The target was a leucine-rich repeat domain-containing protein from Adlercreutzia, represented by a sequence that may be a single domain of it: MTLYKPSFGAERPKVITIPREFTGIADRAFEGWTSLQKVILPKGIEYIGHNAFNGCSSLQSVDIPKSVKEIGDWAFKECCSLRSVVIPEGVKKYPGLRSRGASTFDR

The starting design was a minibinder of 91 residues: MSLVRKMLESLIKDVEKHDSPISKKVLKVWKDVLDAINKDPNVDKQKVYDDLVNLLDEIRADAKKPGPKDAVFEWMFNTYQLVQVVQEKMQ

This is the structural model for those sequences.
Amino acid sequence: MTLYKPSFGAERPKVITIPREFTGIADRAFEGWTSLQKVILPKGIEYIGHNAFNGCSSLQSVDIPKSVKEIGDWAFKECCSLRSVVIPEGVKKYPGLRSRGASTFDR
Amino acid sequence: MSLVRKMLESLIKDVEKHDSPISKKVLKVWKDVLDAINKDPNVDKQKVYDDLVNLLDEIRADAKKPGPKDAVFEWMFNTYQLVQVVQEKMQ
């Protein structure tokens, strides 16, 4: 039920939809996916791993479902195109974010 | 369909390292789709879509079996993305 790093070589989709069978994103799963623009998370997702989207420099938006209980350290590090993300209330604290709950963070 | 071809070329290399009944089904379908695209860039996108959706259903059924299925879940994710890209090219 955890999605690990896909083996798509250099040509990757710009929009990724995570199938409903997944409840977690592994550490570094999308690390360095510089062309990724949007990721659609399943409603049953419970955790996002450490560095999961680190270096997704084109990622423009992500909606984090209320089912998420944990977001790993540096999950959105160097997401330079990501203006804001709303963190659901009750998510475990992670370093590098300035706010918690239904709020946004400044990168 | 250029993105679908490039995705399949990479994906096939990794699945060839496996030797299970489901990995052989994944490999056969992925290779058949790749061959169809290579033979005719105007390939019947509806048939490609249907073949990939049928494969996805088989992978999902296999994933319900007991035990860790890290590779099977990876093939589920990869096939799902292929379906989405093909669907986008249909509309």

No binding measurements entered this work, and every structure and outcome was predicted. The site consisted mostly of loops near the start of the target sequence, together with a short strand from V15 to T17. Helix 1 of the binder lay along target residues S7 to P13. Helix 4 met the strand and a hydrophobic patch that included target F8, P19 and F22, while helix 3 approached target R20 and E21. Each variant was built on, and compared with, the working design, meaning the best design obtained up to that point. All mutations were in the binder.

The first variant carried M76N, at a helix 4 methionine that rested against target E21. The mutation is best thought of as a large downgrade to predicted binding, and it was not kept. The binder could no longer be placed with confidence, so no new contacts could be assigned. A short polar amide was probably a poor substitute for a side chain that offered nonpolar packing.

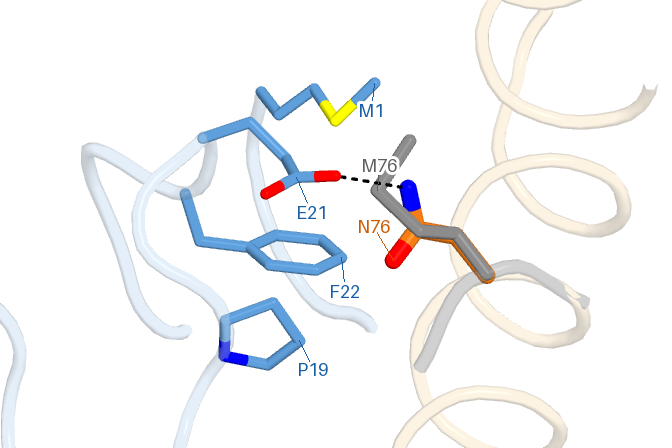
M76N near target M1, P19, E21 and F22, with the old side chain in gray, the new one in orange and target residues in blue. Only one of the repeated predictions is pictured each time, with dashes for its possible hydrogen bonds; the discussion ignores those that don't recur across predictions.

S10T and F77I were made together. Binder S10, in helix 1, hydrogen bonded to the backbone of target S7 and G9, and binder F77, in helix 4, sat among target L3, P6, F8, I16, P19, F22 and F30. Were the binder to take on both, the expected result would be a severe loss of binding, and neither was retained. No reliable model of the complex emerged. Isoleucine may have been too small to fill the space of the ring, although its effect could not be separated from that of the threonine.

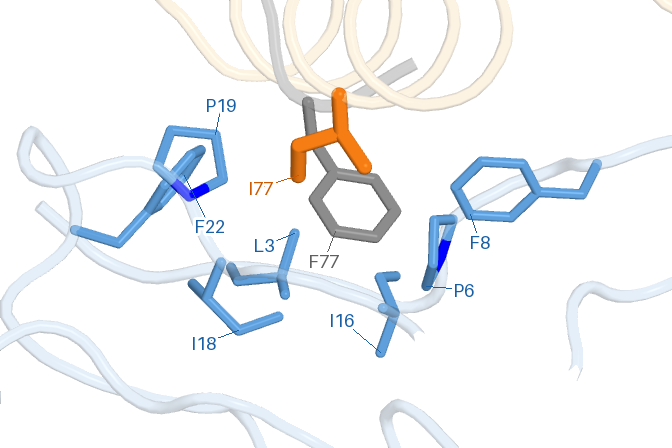
F77I among target L3, P6, F8, I16, I18, P19 and F22.

Another pair, L11N and R60K, altered a helix 1 leucine that touched target F8 and a helix 3 arginine that formed a salt bridge with target E21, close to the like charge of target R20. With both included, the binder was predicted to underperform the working design, which stayed unchanged. Its position on the target was too uncertain to yield contacts. Reduced hydrophobicity beside target F8 or the shorter reach of lysine could have been responsible.

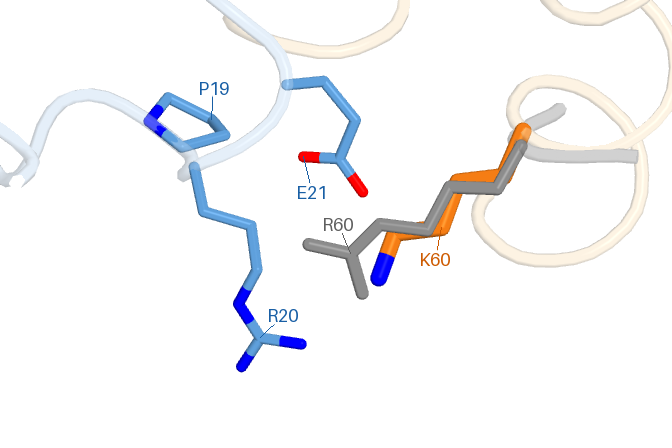
R60K beside target P19, R20 and E21.

L3H replaced the binder's L3, which lay against target E11 near the start of helix 1. The prediction here was reduced binding, and leucine was kept. The histidine made no lasting contact with the target. Binder M76 gained target F22, but binder S10 and E74 lost their hydrogen bonds to target S7, and binder F77 lost target P19. The more polar ring may have packed poorly and allowed the whole binder to shift.

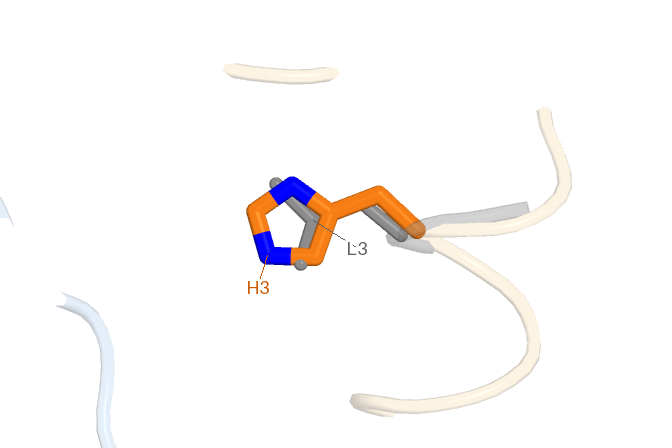
L3H with the old binder superimposed on the new pose, where no target residue is near enough to be drawn.

S2Y changed the neighbouring serine, which had no stable contact with the target. Taken on its own, it appeared to favor binding in the model, and it entered the working design. The tyrosine lay against target E11, and binder L3 now also reached target R12. The larger side chain probably extended the interface by covering the methylene groups of the glutamate, which serine was too short to reach.

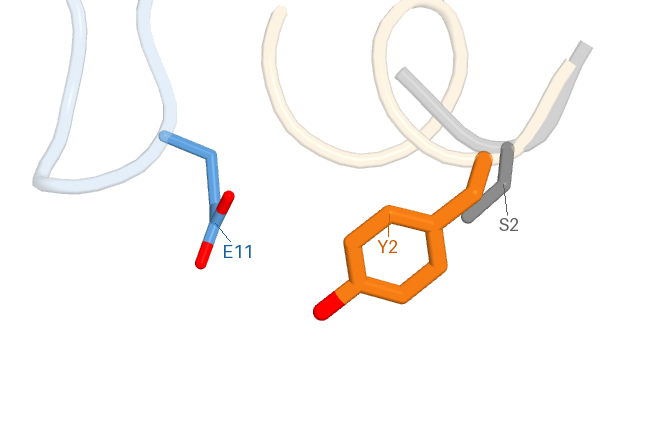
S2Y next to target E11.

L3F then placed a phenyl ring where the binder's leucine touched target E11 and R12. This amounted to a large downgrade in computed binding and was discarded. The phenylalanine kept both partners and added target P13, yet binder Y2 lost target E11, binder M7 lost target P13, and binder S10 lost its bond to the target S7 backbone. Binder E74 gained a bond to that backbone, and binder F77 reached target I18. The ring seemed to make its contacts at the expense of its neighbours in helix 1.

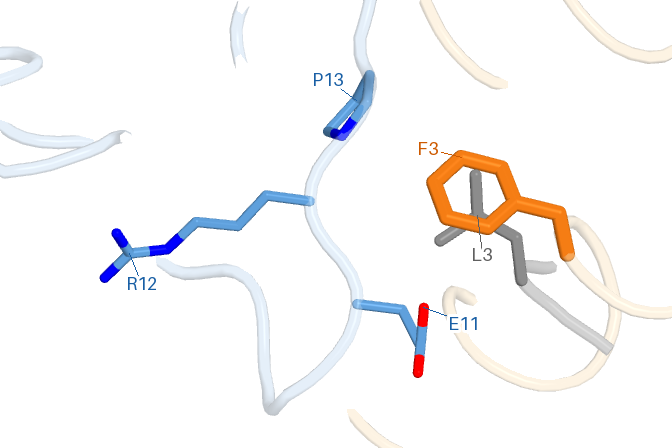
L3F with target E11, R12 and P13.

M76I returned to the helix 4 methionine that lay against target E21. When the binder took on this mutation, the modelled result was an improvement in binding, and I76 joined Y2 in the working design. The isoleucine retained target E21 and added target P19. A compact, branched hydrocarbon probably fitted well against the proline ring, and a preference for nonpolar packing would also account for the earlier result with asparagine.

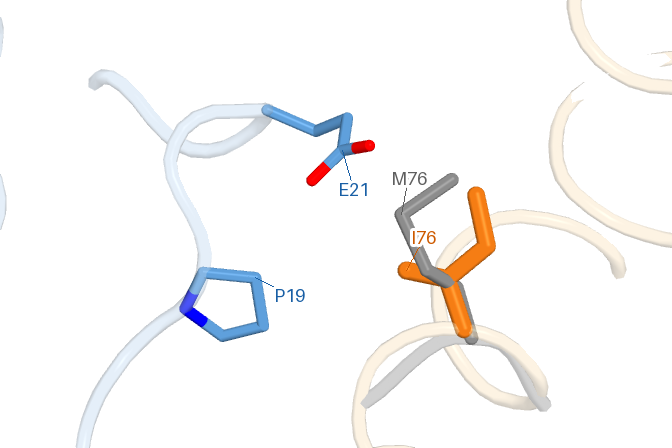
M76I beside target P19 and E21.

R60K was next made alone, at the helix 3 arginine paired with target E21. As long as it was included, the binder was expected to fall far short of the working design, so arginine stayed. Lysine preserved both the packing and the salt bridge and was no longer close to target R20. Elsewhere, binder D70 gained target Y4, and binder E74 gained target P6 and a bond to the target S7 backbone. Binder Y2, L3 and S10, however, lost their contacts with target E11, R12 and S7, respectively. The longer arginine, with its flat guanidinium group, may have offered a geometry that lysine could not reproduce.

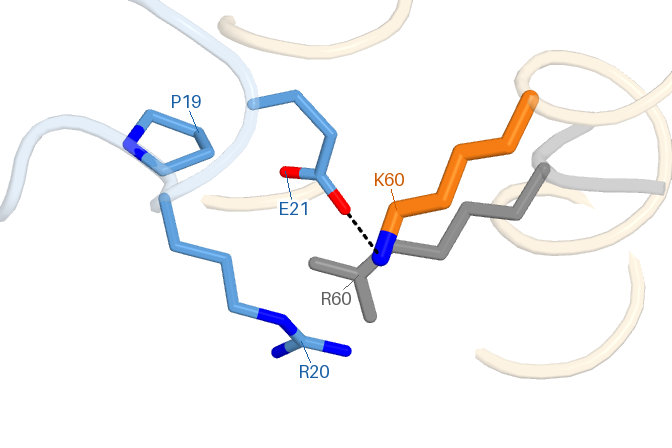
R60K with target P19, R20 and E21.

Y2F removed the hydroxyl from the helix 1 tyrosine that covered target E11. The prediction was of essentially no effect on binding, and tyrosine remained in the working design. Phenylalanine made the same contact, which suggested that the ring supplied the benefit at this position.

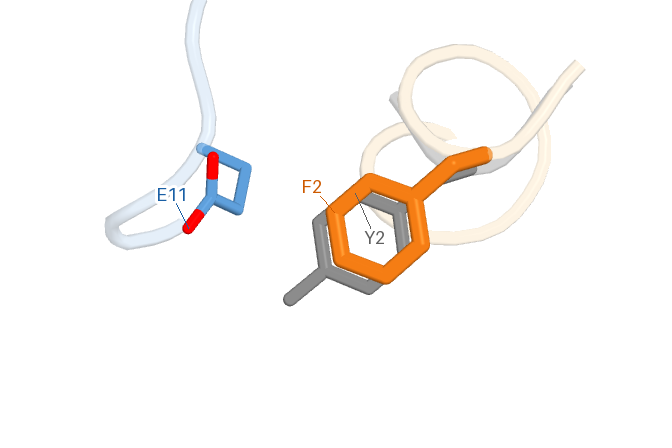
Y2F next to target E11.

F73Y added a hydroxyl to a helix 4 ring that by then touched target M1, E21 and F22. In isolation it appeared neutral for predicted binding, and it was not carried forward. The tyrosine met the same residues, so the hydroxyl was presumably accommodated without finding a useful partner.

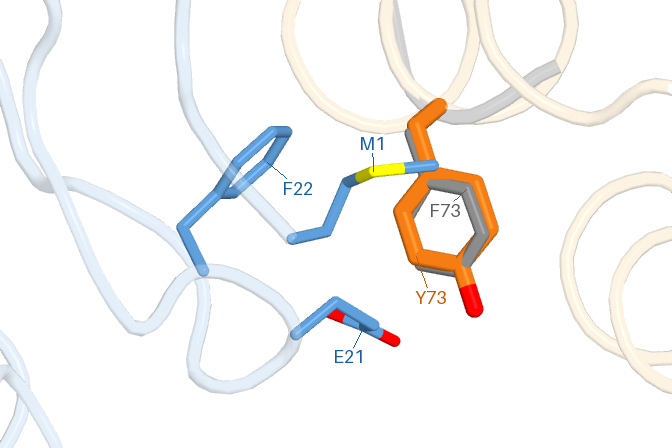
F73Y among target M1, E21 and F22.

L11V and N78D together altered residues in helices 1 and 4 that both touched target F8. The pair can be regarded as an upgrade to predicted binding, and both mutations passed into the working design. Valine and aspartate each stayed against target F8, while binder S10 lost its hydrogen bond to the target S7 backbone. These contacts did not explain the gain, and neither mutation could be credited separately.

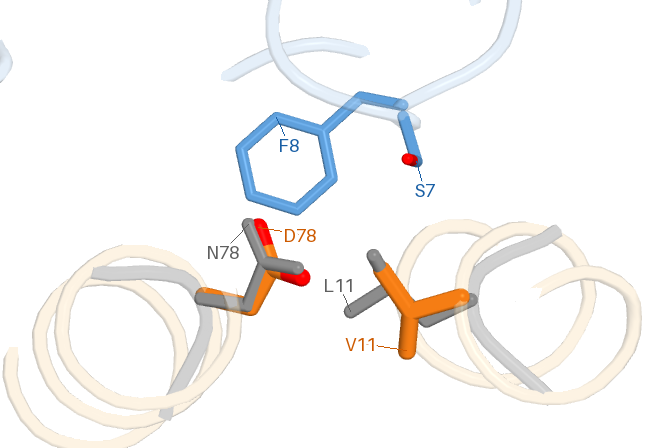
L11V and N78D near target S7 and F8.

R60L put an uncharged side chain in place of the arginine that bridged to target E21. Were it adopted, the computed result would be a large loss of binding, and the working design kept R60. Leucine still touched the glutamate but could form no salt bridge. Binder F73 and I76 both lost target E21, and I76 also lost target P19, although binder S10 regained its bond to target S7 and binder F77 reached target I18. The arginine may therefore have helped to hold the glutamate where helix 4 could pack against it.

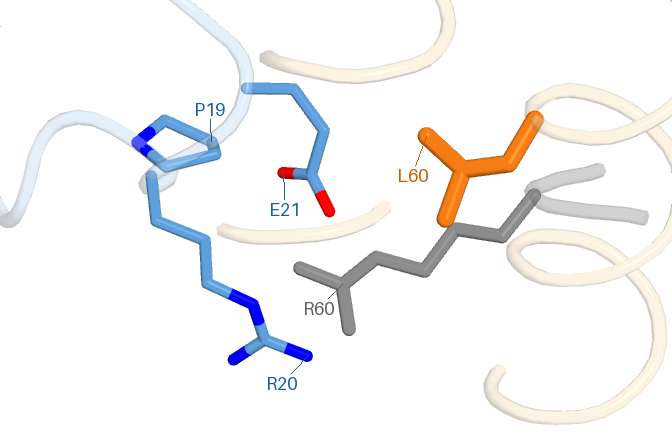
R60L beside target P19, R20 and E21.

F77W and Q81N were combined in helix 4. Binder F77 was then surrounded by target L3, P6, F8, P19, F22 and F30, while binder Q81 touched target F8 and I16 and hydrogen bonded to the target T17 backbone. With both present, the binder was predicted to trail the working design by a wide margin, and the pair was dropped. Tryptophan gained target I16 and I18 but lost P19, and asparagine kept target F8 and the backbone bond but lost I16. Binder D14 also lost its hydrogen bond to target S7. An oversized ring, a shortened amide or both could have disturbed the fit.

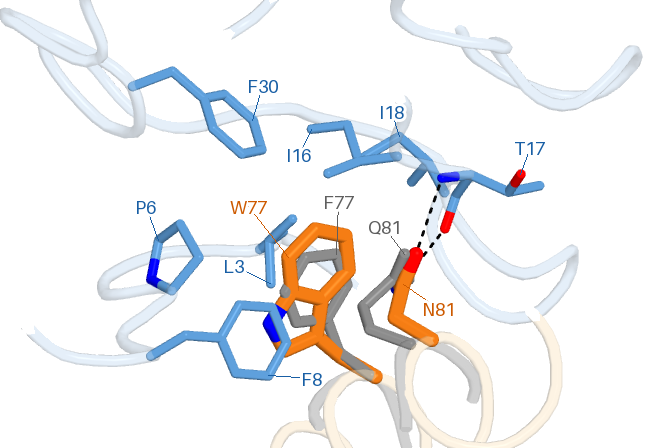
F77W and Q81N among target L3, P6, F8, I16, T17, I18 and F30.

R60K was made again, now alongside V11 and D78, with the arginine still paired to target E21. The prediction was sharply reduced binding, and the mutation was rejected. Lysine kept the packing and the salt bridge and remained near target R20, and no contacts changed elsewhere. The contacts thus left the loss unexplained, although it suggested that positive charge alone was insufficient here.

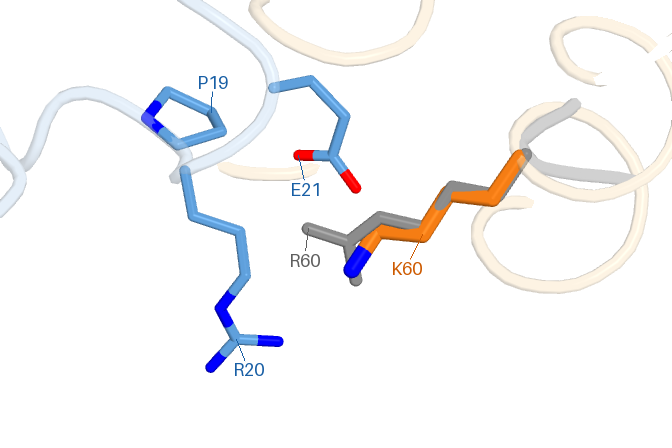
R60K near target P19, R20 and E21.

S10E replaced the helix 1 serine that touched target F8 and hydrogen bonded to the target G9 backbone. By itself it appeared to leave modelled binding about the same, and serine was retained. Glutamate lay against target F8 and G9 without the hydrogen bond, so packing by the longer side chain may have offset the lost polar contact.

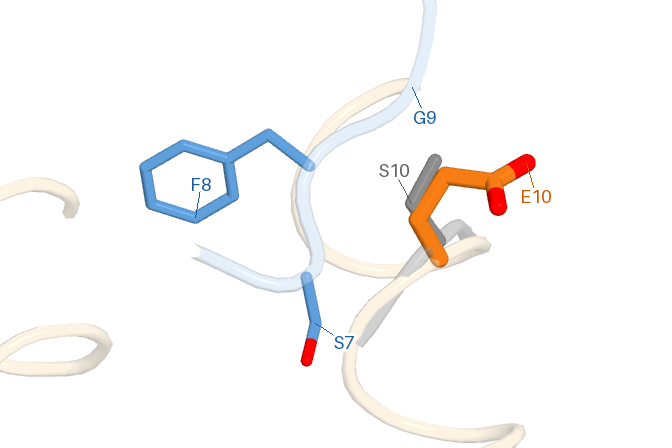
S10E beside target S7, F8 and G9.

L3Y introduced tyrosine where the binder's leucine rested on target E11 and R12. It represented a large downgrade to expected binding and was set aside. The tyrosine hydrogen bonded to the target R12 backbone but gave up the leucine's packing. Binder S10 regained its bond to target S7, while binder V85 lost target P13. Together with the histidine and phenylalanine variants, this suggested that rings fitted the position less well than leucine did.

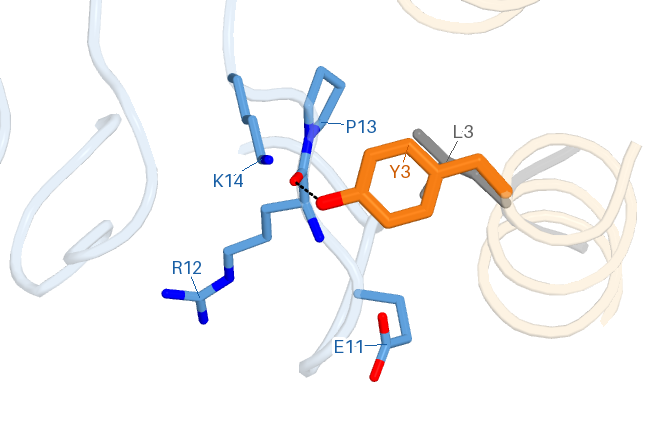
L3Y with target E11, R12, P13 and K14.

The best design overall carried S2Y, L11V, M76I and N78D, had a confidently modelled interface and was predicted to bind far better than the starting design: MYLVRKMLESVIKDVEKHDSPISKKVLKVWKDVLDAINKDPNVDKQKVYDDLVNLLDEIRADAKKPGPKDAVFEWIFDTYQLVQVVQEKMQ

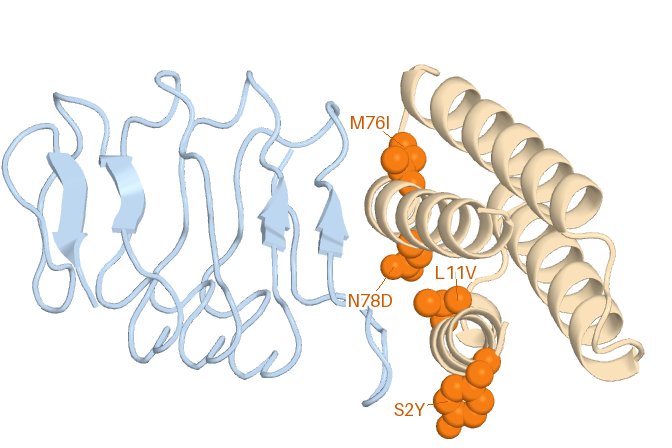
The whole final complex, with the target in pale blue, the binder in pale orange and the side chains that differ from the start as orange spheres.

Taken together, the predictions favored a binder whose helix 4 covered the hydrophobic patch of the target. Binder F77 lay at its centre, supported by phenylalanine or tyrosine at position 73 and by a branched, nonpolar isoleucine at position 76 against target P19 and E21. Binder Y80 and Q81 met the target strand, with Q81 bonded to its backbone. In helix 3, the predictions favored arginine at position 60 as the partner of target E21. In helix 1, they favored an aromatic ring at position 2 and leucine at position 3 beside target E11, and accepted serine or glutamate at position 10. Binder V11 and D78 were favored as a pair around target F8, while binder K6, M7 and D14 made contacts but were never varied.

The changes to avoid, on these predictions, were rings at binder position 3, lysine or leucine at position 60, and a small polar residue such as asparagine at position 76. Replacing F77 with isoleucine or tryptophan, or placing asparagine at position 11 or 81, was also disfavored, though only in variants that carried a second mutation.